Interviewer: The target is a DUF4280 domain-containing protein from Francisellaceae: MSNFVVNNALLKCSFGTTPTPLTILPKGSLVKGQSQLAATINDHIPMVNIKPFGMCNSPSNPAGMGKPIVPTPCPCVPIIPSPWTPPATKTKVNGQPALLKNAICMCVWGGQISINTPGQMIITAK

The starting nanobody, numbered sequentially like the target, is: QVQLVESGGGLVQAGGSLRLSCGASGTTESIEIMGWYRQASGKQRELVASIYKTGYIIYADSVKGRFTISRDNAKNTVYLQMNSLKPEDTAVYYCKAILVRGGRVSHYWGQGTQVTVSS

The predicted pose of the binder on its target:
Amino acid sequence: MSNFVVNNALLKCSFGTTPTPLTILPKGSLVKGQSQLAATINDHIPMVNIKPFGMCNSPSNPAGMGKPIVPTPCPCVPIIPSPWTPPATKTKVNGQPALLKNAICMCVWGGQISINTPGQMIITAK
Amino acid sequence: QVQLVESGGGLVQAGGSLRLSCGASGTTESIEIMGWYRQASGKQRELVASIYKTGYIIYADSVKGRFTISRDNAKNTVYLQMNSLKPEDTAVYYCKAILVRGGRVSHYWGQGTQVTVSS
Repeated sequence: MSNFVVNNALLKCSFGTTPTPLTILPKGSLVKGQSQLAATINDHIPMVNIKPFGMCNSPSNPAGMGKPIVPTPCPCVPIIPSPWTPPATKTKVNGQPALLKNAICMCVWGGQISINTPGQMIITAK
Repeated sequence: QVQLVESGGGLVQAGGSLRLSCGASGTTESIEIMGWYRQASGKQRELVASIYKTGYIIYADSVKGRFTISRDNAKNTVYLQMNSLKPEDTAVYYCKAILVRGGRVSHYWGQGTQVTVSS
């Protein structure tokens, strides 16, 4: 069981310098938890759902090429090709597995993206 | 294989302008990132500007306000408008493309085009 994730959940990247809020856009039926739009595992679209984590310290980020400092602070622009995992097993939002606080997704530059706060603390799910 | 061809380099006086172009061929896939890097003699290659297929843009601090990057996704072409050029902008400018397919990242470089800014 884990907390149900909603709009404005606070995200962290293992290479990012600052946390960033999760943005959930209204689609289909408006499913909410504590007056905020509910998230699904498919809410991982860069620059739509997941915006930059400030600067990026990943040595794999090509924006850091030529900088002398290791780790290489460069702009964070996440690229997240796969959904959040693991999915909720019993709870769906608009036909998609719900996003729970225990899920992660990966940036192609090696950053692990996790959920610091789920945006509400009352509702749990599976 | 993706191939990148740059054009538009040359010699220009300080304060002048150049427009670089780079066309990508050899793929029908949407290119995730296109951008420009430069390498001055004796220095490491560094980012100048990148533009993502979503329209998100990164500039190096040294070129902000002077350079403008744009792309034409239908033509897989990236442009760099360089205004208010300074002698410190002298370098070989390289086009770069990055493709992301199923989580796999592929990097492609052009051959480079010389930009020389005289005093």

Designer: All structures and binding effects here are computed predictions, not laboratory measurements.

Interviewer: Characterise the binding outcome of Ser50Tyr in the binder's CDR2.

Designer: Greatly improved binding is predicted, making this mutant the current lead. Serine has no steady contact, whereas tyrosine reaches target Val77, plausibly filling a hydrophobic gap. Binder Tyr52 also gains target Pro46 and Pro78, although binder Ile58 and Ile98 lose their proline contacts.

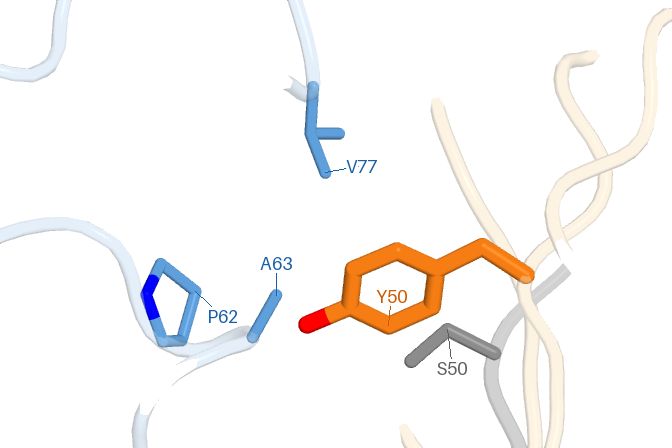
Ser50Tyr beside target Pro62, Ala63 and Val77, with the old side chain gray, the new one orange and the target blue. These views use one predicted model apiece and draw its polar contacts as dashes; the text goes by what most predictions agree on, which may be fewer bonds.

Interviewer: Should Tyr52Glu with Val105Ser be avoided?

Designer: Yes, predicted binding drops sharply. In the current lead, Tyr52 rests against target Pro46, Met47, Val77 and Pro78 and hydrogen-bonds to Pro78's backbone, while CDR3's Val105 meets target Val108 and Trp109. Polar replacements probably suit neither greasy patch, and no reliable pose emerges.

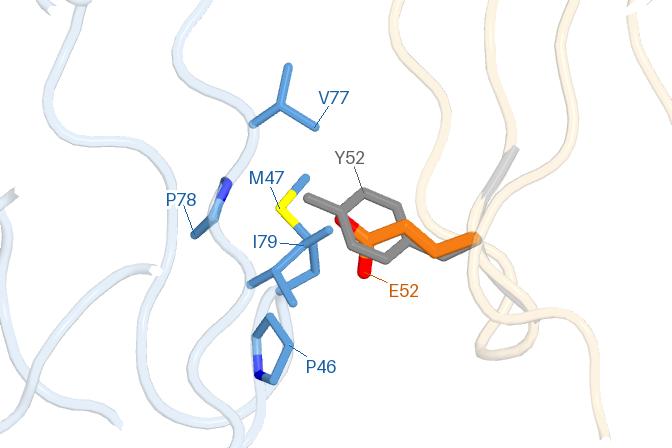
Tyr52Glu overlaid on the earlier pose, near target Pro46, Met47 and Pro78.

Interviewer: With Tyr52His and Tyr56Phe, is binding tightened or loosened?

Designer: Much loosened, by the look of the prediction, and the pose is uncertain. Phenylalanine retains a ring where CDR2's Tyr56 meets target Met47 and Val48, but the shorter histidine may be unable to reproduce Tyr52's hydrogen bond.

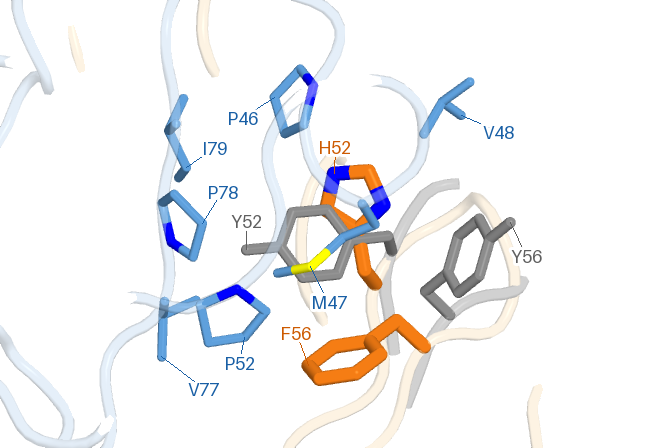
Tyr52His and Tyr56Phe near target Met47, Val48 and Pro78.

Interviewer: What happens when the binder carries Tyr52Gly and Tyr56Phe?

Designer: Predicted binding deteriorates badly, with no trustworthy pose. Glycine leaves no side chain to cover the target's prolines, though the two mutations' effects cannot be separated.

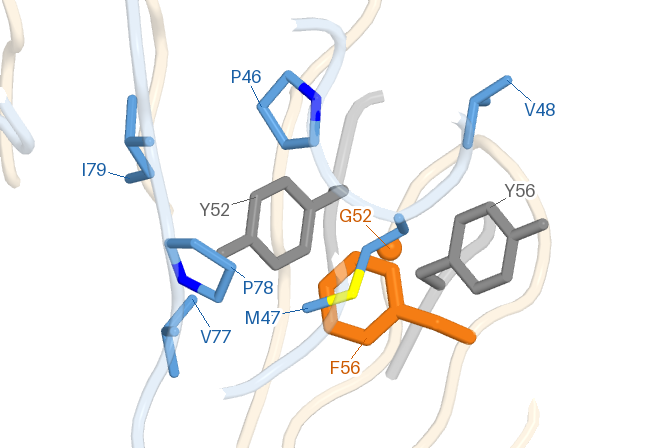
Tyr52Gly and Tyr56Phe near target Pro46, Val48 and Pro78.

Interviewer: Would Tyr52Arg alone make a stronger or weaker candidate?

Designer: Far weaker, the prediction suggests. Changing just this position is enough to lose a credible pose. Arginine is long and donates hydrogen bonds, but its flexible, charged side chain presumably cannot replace a ring on this nonpolar surface.

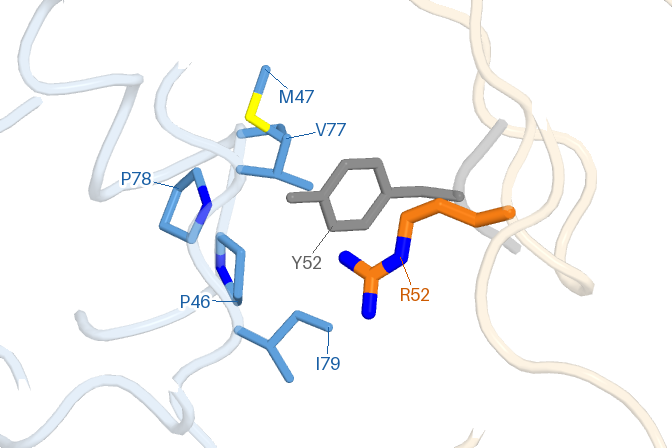
Tyr52Arg near target Pro46, Met47 and Pro78.

Interviewer: Characterise the outcome of Ile57Thr with Gly103Gln.

Designer: Improved binding is predicted, and this becomes the current lead. In CDR3, Gly103 only grazes target Pro81 and Val108, while glutamine has the reach to lie against Pro81. In CDR2, Ile57 has no steady contact and threonine just brushes target Met47. The glutamine offers the clearer explanation, but neither mutation is isolated.

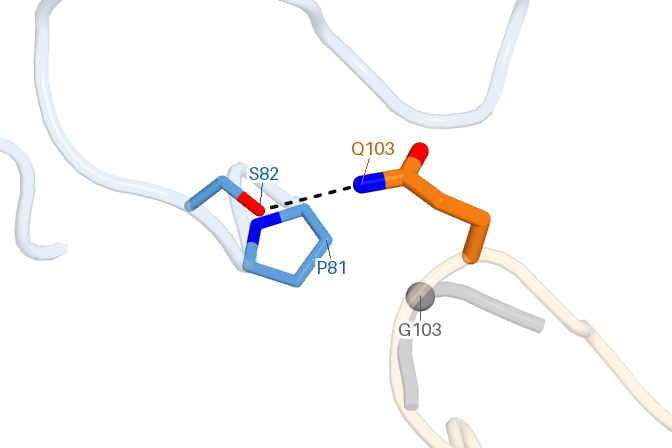
Gly103Gln beside target Pro81 and Ser82.

Interviewer: Should Tyr50Asn with Gly102Ala be avoided?

Designer: Yes, modelled binding drops. Asparagine gives up tyrosine's contact with target Val77 and only skims Pro62 and Ala63. Binder Tyr52 shifts onto Val77, losing Pro46, Met47 and its hydrogen bond, so Tyr50 may help position it. CDR3 position 102 stays peripheral with either residue.

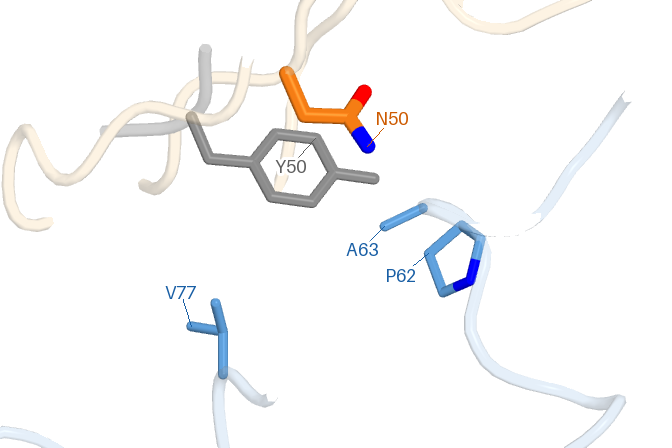
Tyr50Asn near target Pro62, Ala63 and Val77.

Interviewer: With Ile58Glu and His107Tyr, is binding tightened or loosened?

Designer: Greatly loosened, in the prediction. CDR2's Ile58 lies against target Val77, a contact the charged glutamate abandons. CDR3's His107 meets target Pro62 and Trp109, but tyrosine keeps only Trp109. The binder's framework also loses packing at Arg45 and Leu47.

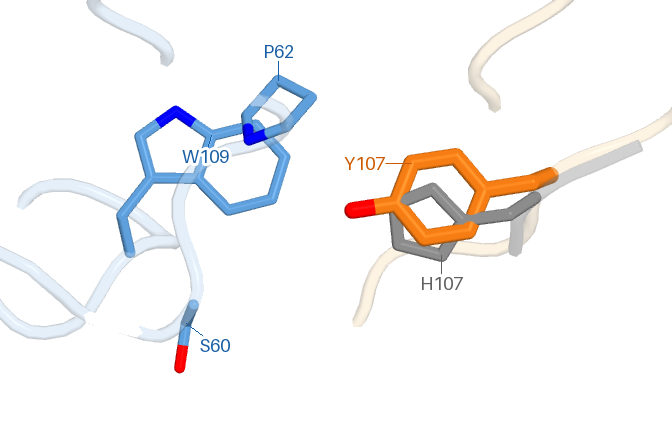
His107Tyr near target Ser60, Pro62 and Trp109.

Interviewer: What happens with Tyr50Ser and Ile98Val?

Designer: Expected binding deteriorates steeply, and the pose becomes unreliable. Reverting to serine removes the ring on target Val77, while valine shortens the CDR3 side chain touching target Trp109. Both probably leave hydrophobic space unfilled.

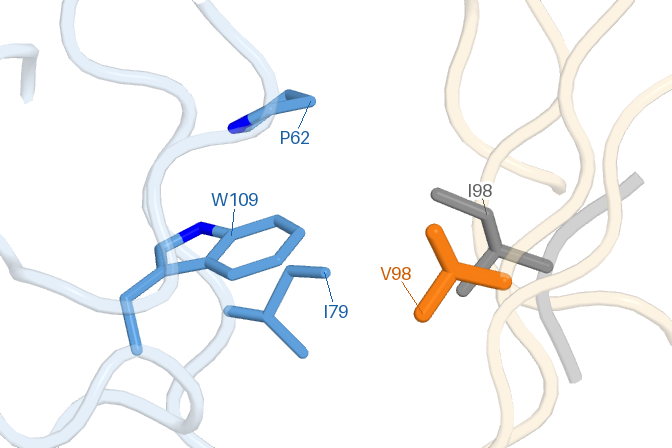
Ile98Val near target Pro62, Ile79 and Trp109.

Interviewer: Would Tyr52Phe with Ile58Phe be stronger or weaker?

Designer: Much weaker, it seems from the model, with no convincing pose. Position 52 loses the hydroxyl that presumably bonds to target Pro78, and a ring at 58 may crowd Val77, where isoleucine fits.

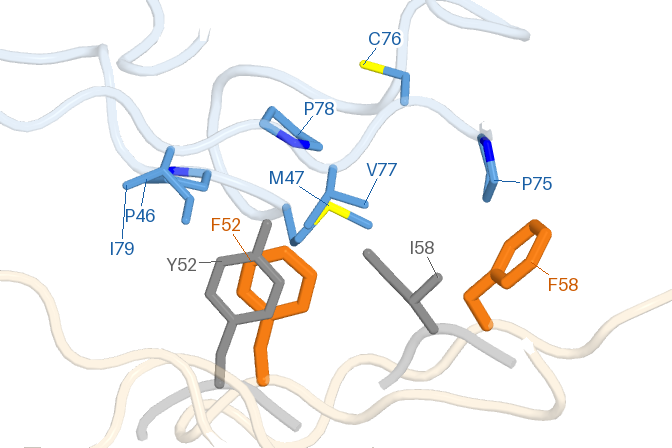
Tyr52Phe and Ile58Phe near target Pro46, Val77 and Pro78.

Interviewer: Characterise the outcome of Ile33Ser with His107Phe.

Designer: Severely impaired binding is predicted. CDR1's Ile33 sits against target Ile79, which the small, polar serine hardly reaches. Phenylalanine keeps target Trp109 but trades Pro62 for Val108. Framework Tyr37 also loses its hydrogen bond to Pro62's backbone, and both it and binder Arg45 leave target Met65.

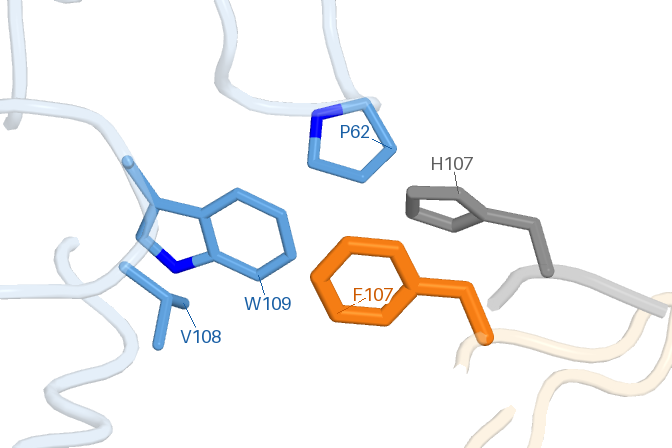
His107Phe near target Pro62, Val108 and Trp109.

Interviewer: Should Lys53Glu be avoided?

Designer: Not necessarily; it is predicted to be about neutral. Neither residue at this CDR2 position makes steady target contact, which probably explains why reversing the charge matters little. The current lead keeps lysine.

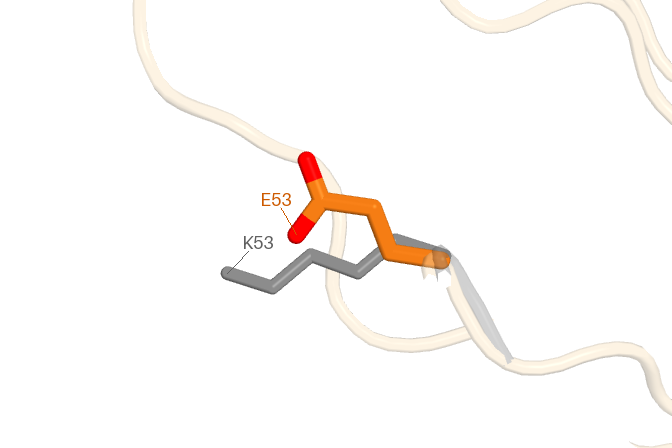
Lys53Glu, with no target residue close enough to draw.

Interviewer: With Tyr56Gly and Val105Pro, is binding tightened or loosened?

Designer: Tightened, by the look of the prediction, so both enter the current lead. Proline keeps valine's contacts with target Val108 and Trp109 and might stiffen CDR3. Glycine gives up tyrosine's packing on target Met47 and Val48, merely grazing Met47. That ring appears dispensable here, but the contacts do not explain the gain.

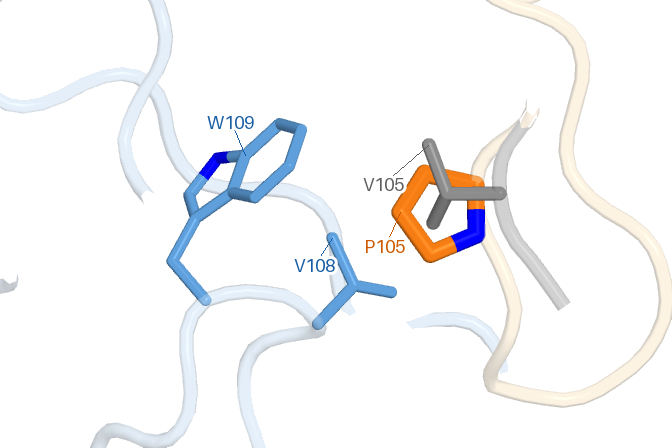
Val105Pro beside target Val108 and Trp109.

Interviewer: What happens with Tyr52His and Val100His?

Designer: Predicted binding deteriorates heavily, leaving no dependable pose. Besides losing Tyr52's packing and hydrogen bond, this mutant replaces the CDR3 valine lying against target Ile79 and Pro81. A larger, more polar ring may fit poorly there.

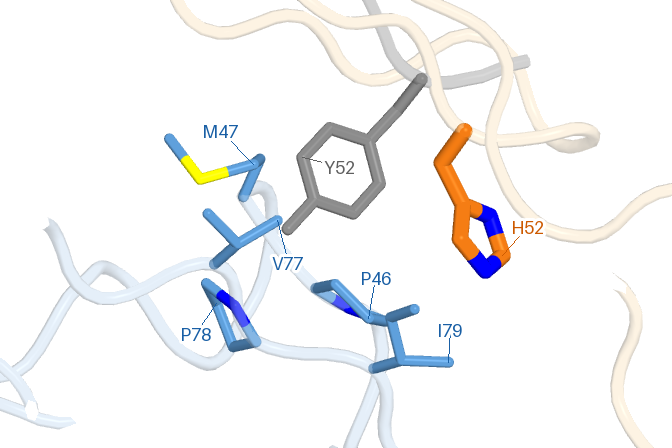
Tyr52His near target Pro46, Met47 and Pro78.

Interviewer: Would Tyr52Thr with Ile58Phe be stronger or weaker?

Designer: Far weaker, as modelled, and its placement is uncertain. Threonine has a hydroxyl but probably lacks the reach to target Pro78, while phenylalanine again replaces the isoleucine on Val77.

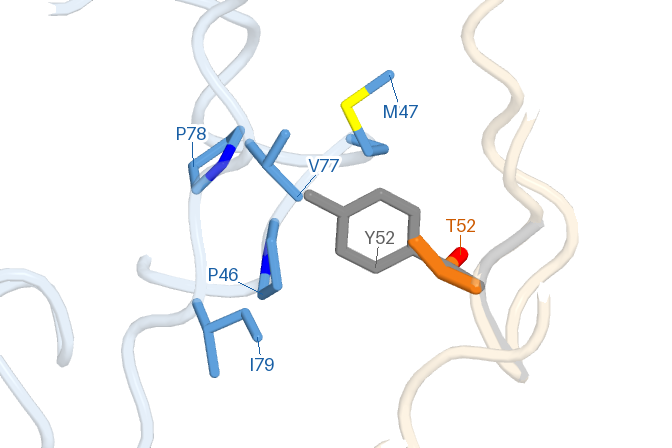
Tyr52Thr overlaid on the earlier pose, near target Pro46, Met47 and Pro78.

Interviewer: Characterise the outcome of Tyr52Ile with Ile58Leu.

Designer: Strongly impaired binding is predicted. Ile52 keeps target Pro46 and Met47 and adds Ile79, but loses Pro78 and the hydrogen bond. Leu58 moves from target Val77 to Pro75, and binder Val100 and Pro105 lose contacts too. Hydrophobicity alone seems insufficient without the matching shape.

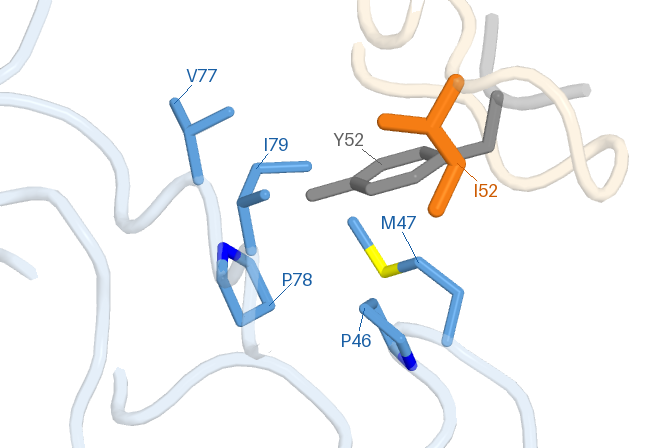
Tyr52Ile near target Pro46, Met47, Pro78 and Ile79.

Interviewer: Should Tyr52Phe with His107Lys be avoided?

Designer: Yes, computed binding falls a long way. Phenylalanine preserves packing on target Pro46, Met47 and Pro78 but lacks the hydrogen bond, and lysine still meets target Pro62 and Trp109. That points to the missing hydroxyl, although the new charge, or binder Tyr37 leaving target Met65, could contribute.

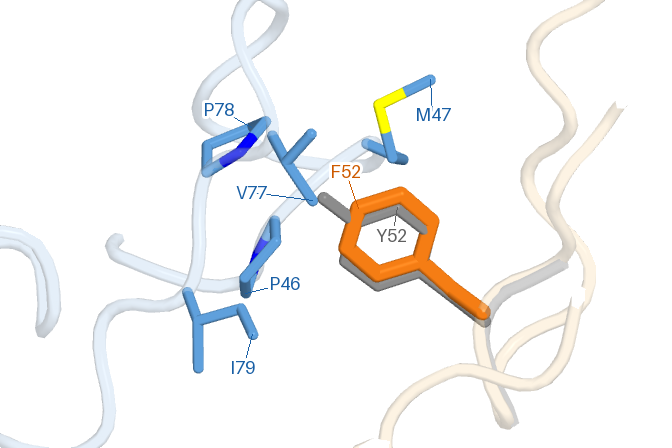
Tyr52Phe near target Pro46, Met47 and Pro78.

Interviewer: With Ile33Glu, is binding tightened or loosened?

Designer: Drastically loosened, the prediction indicates, with no settled pose. This lone mutation puts a charge where isoleucine meets target Ile79. Like the earlier serine mutant, it suggests this spot needs a nonpolar partner.

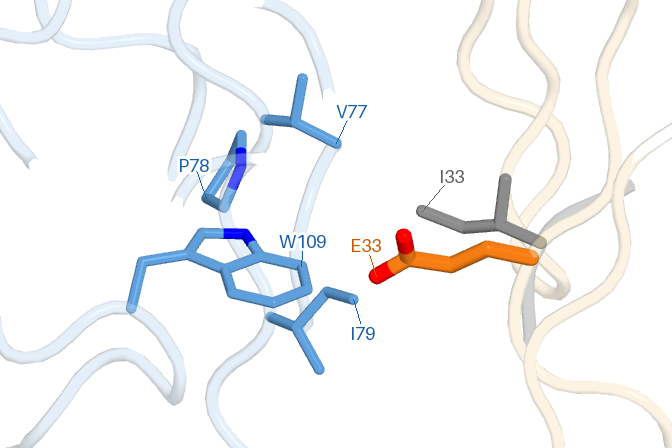
Ile33Glu overlaid on the earlier pose, near target Ile79 and Trp109.

Interviewer: Which design comes out best overall?

Designer: The current lead, carrying Ser50Tyr, Tyr56Gly, Ile57Thr, Gly103Gln and Val105Pro. It has a confidently modelled interface and is predicted to bind far better than the start.

Its sequence is: QVQLVESGGGLVQAGGSLRLSCGASGTTESIEIMGWYRQASGKQRELVAYIYKTGGTIYADSVKGRFTISRDNAKNTVYLQMNSLKPEDTAVYYCKAILVRGQRPSHYWGQGTQVTVSS

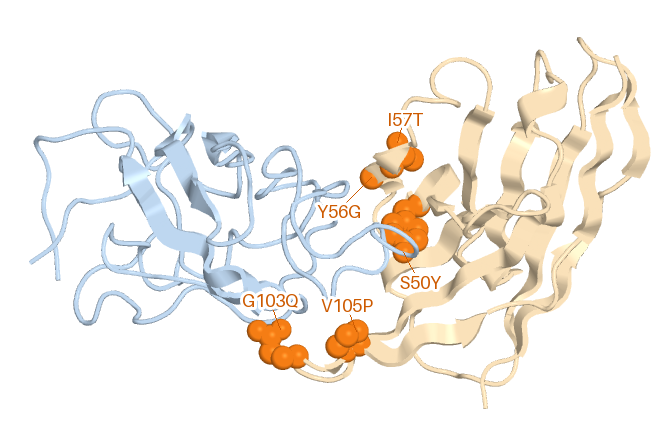
The final complex, with the target pale blue, the binder pale orange and side chains that differ from the start as orange spheres.

Interviewer: What does this target want from a binder?

Designer: The predictions favor close-fitting cover for its hydrophobic, proline-rich loops, with hydrogen bonds to exposed backbone. In CDR2, that means Tyr50 and Ile58 against target Val77, and Tyr52 supplying both a ring and a bond to target Pro78. Every mutant replacing Tyr52 fares far worse, though most carry a second mutation.

They also favor nonpolar Ile33 and Val100 on target Ile79, and Ile98, Pro105 and His107 around target Trp109. Binder Gln103 covers target Pro81 and, in the final model, bonds to Met106's backbone. Framework Tyr37, Arg45 and Leu47 hold the target's Pro62 to Met65 stretch.

Binder positions 53 and 56 look more forgiving. The predictions disfavor putting charges on the hydrophobic patches, shrinking the side chains at 33, 50 or 52, and assuming that a similar residue can stand in for Tyr52.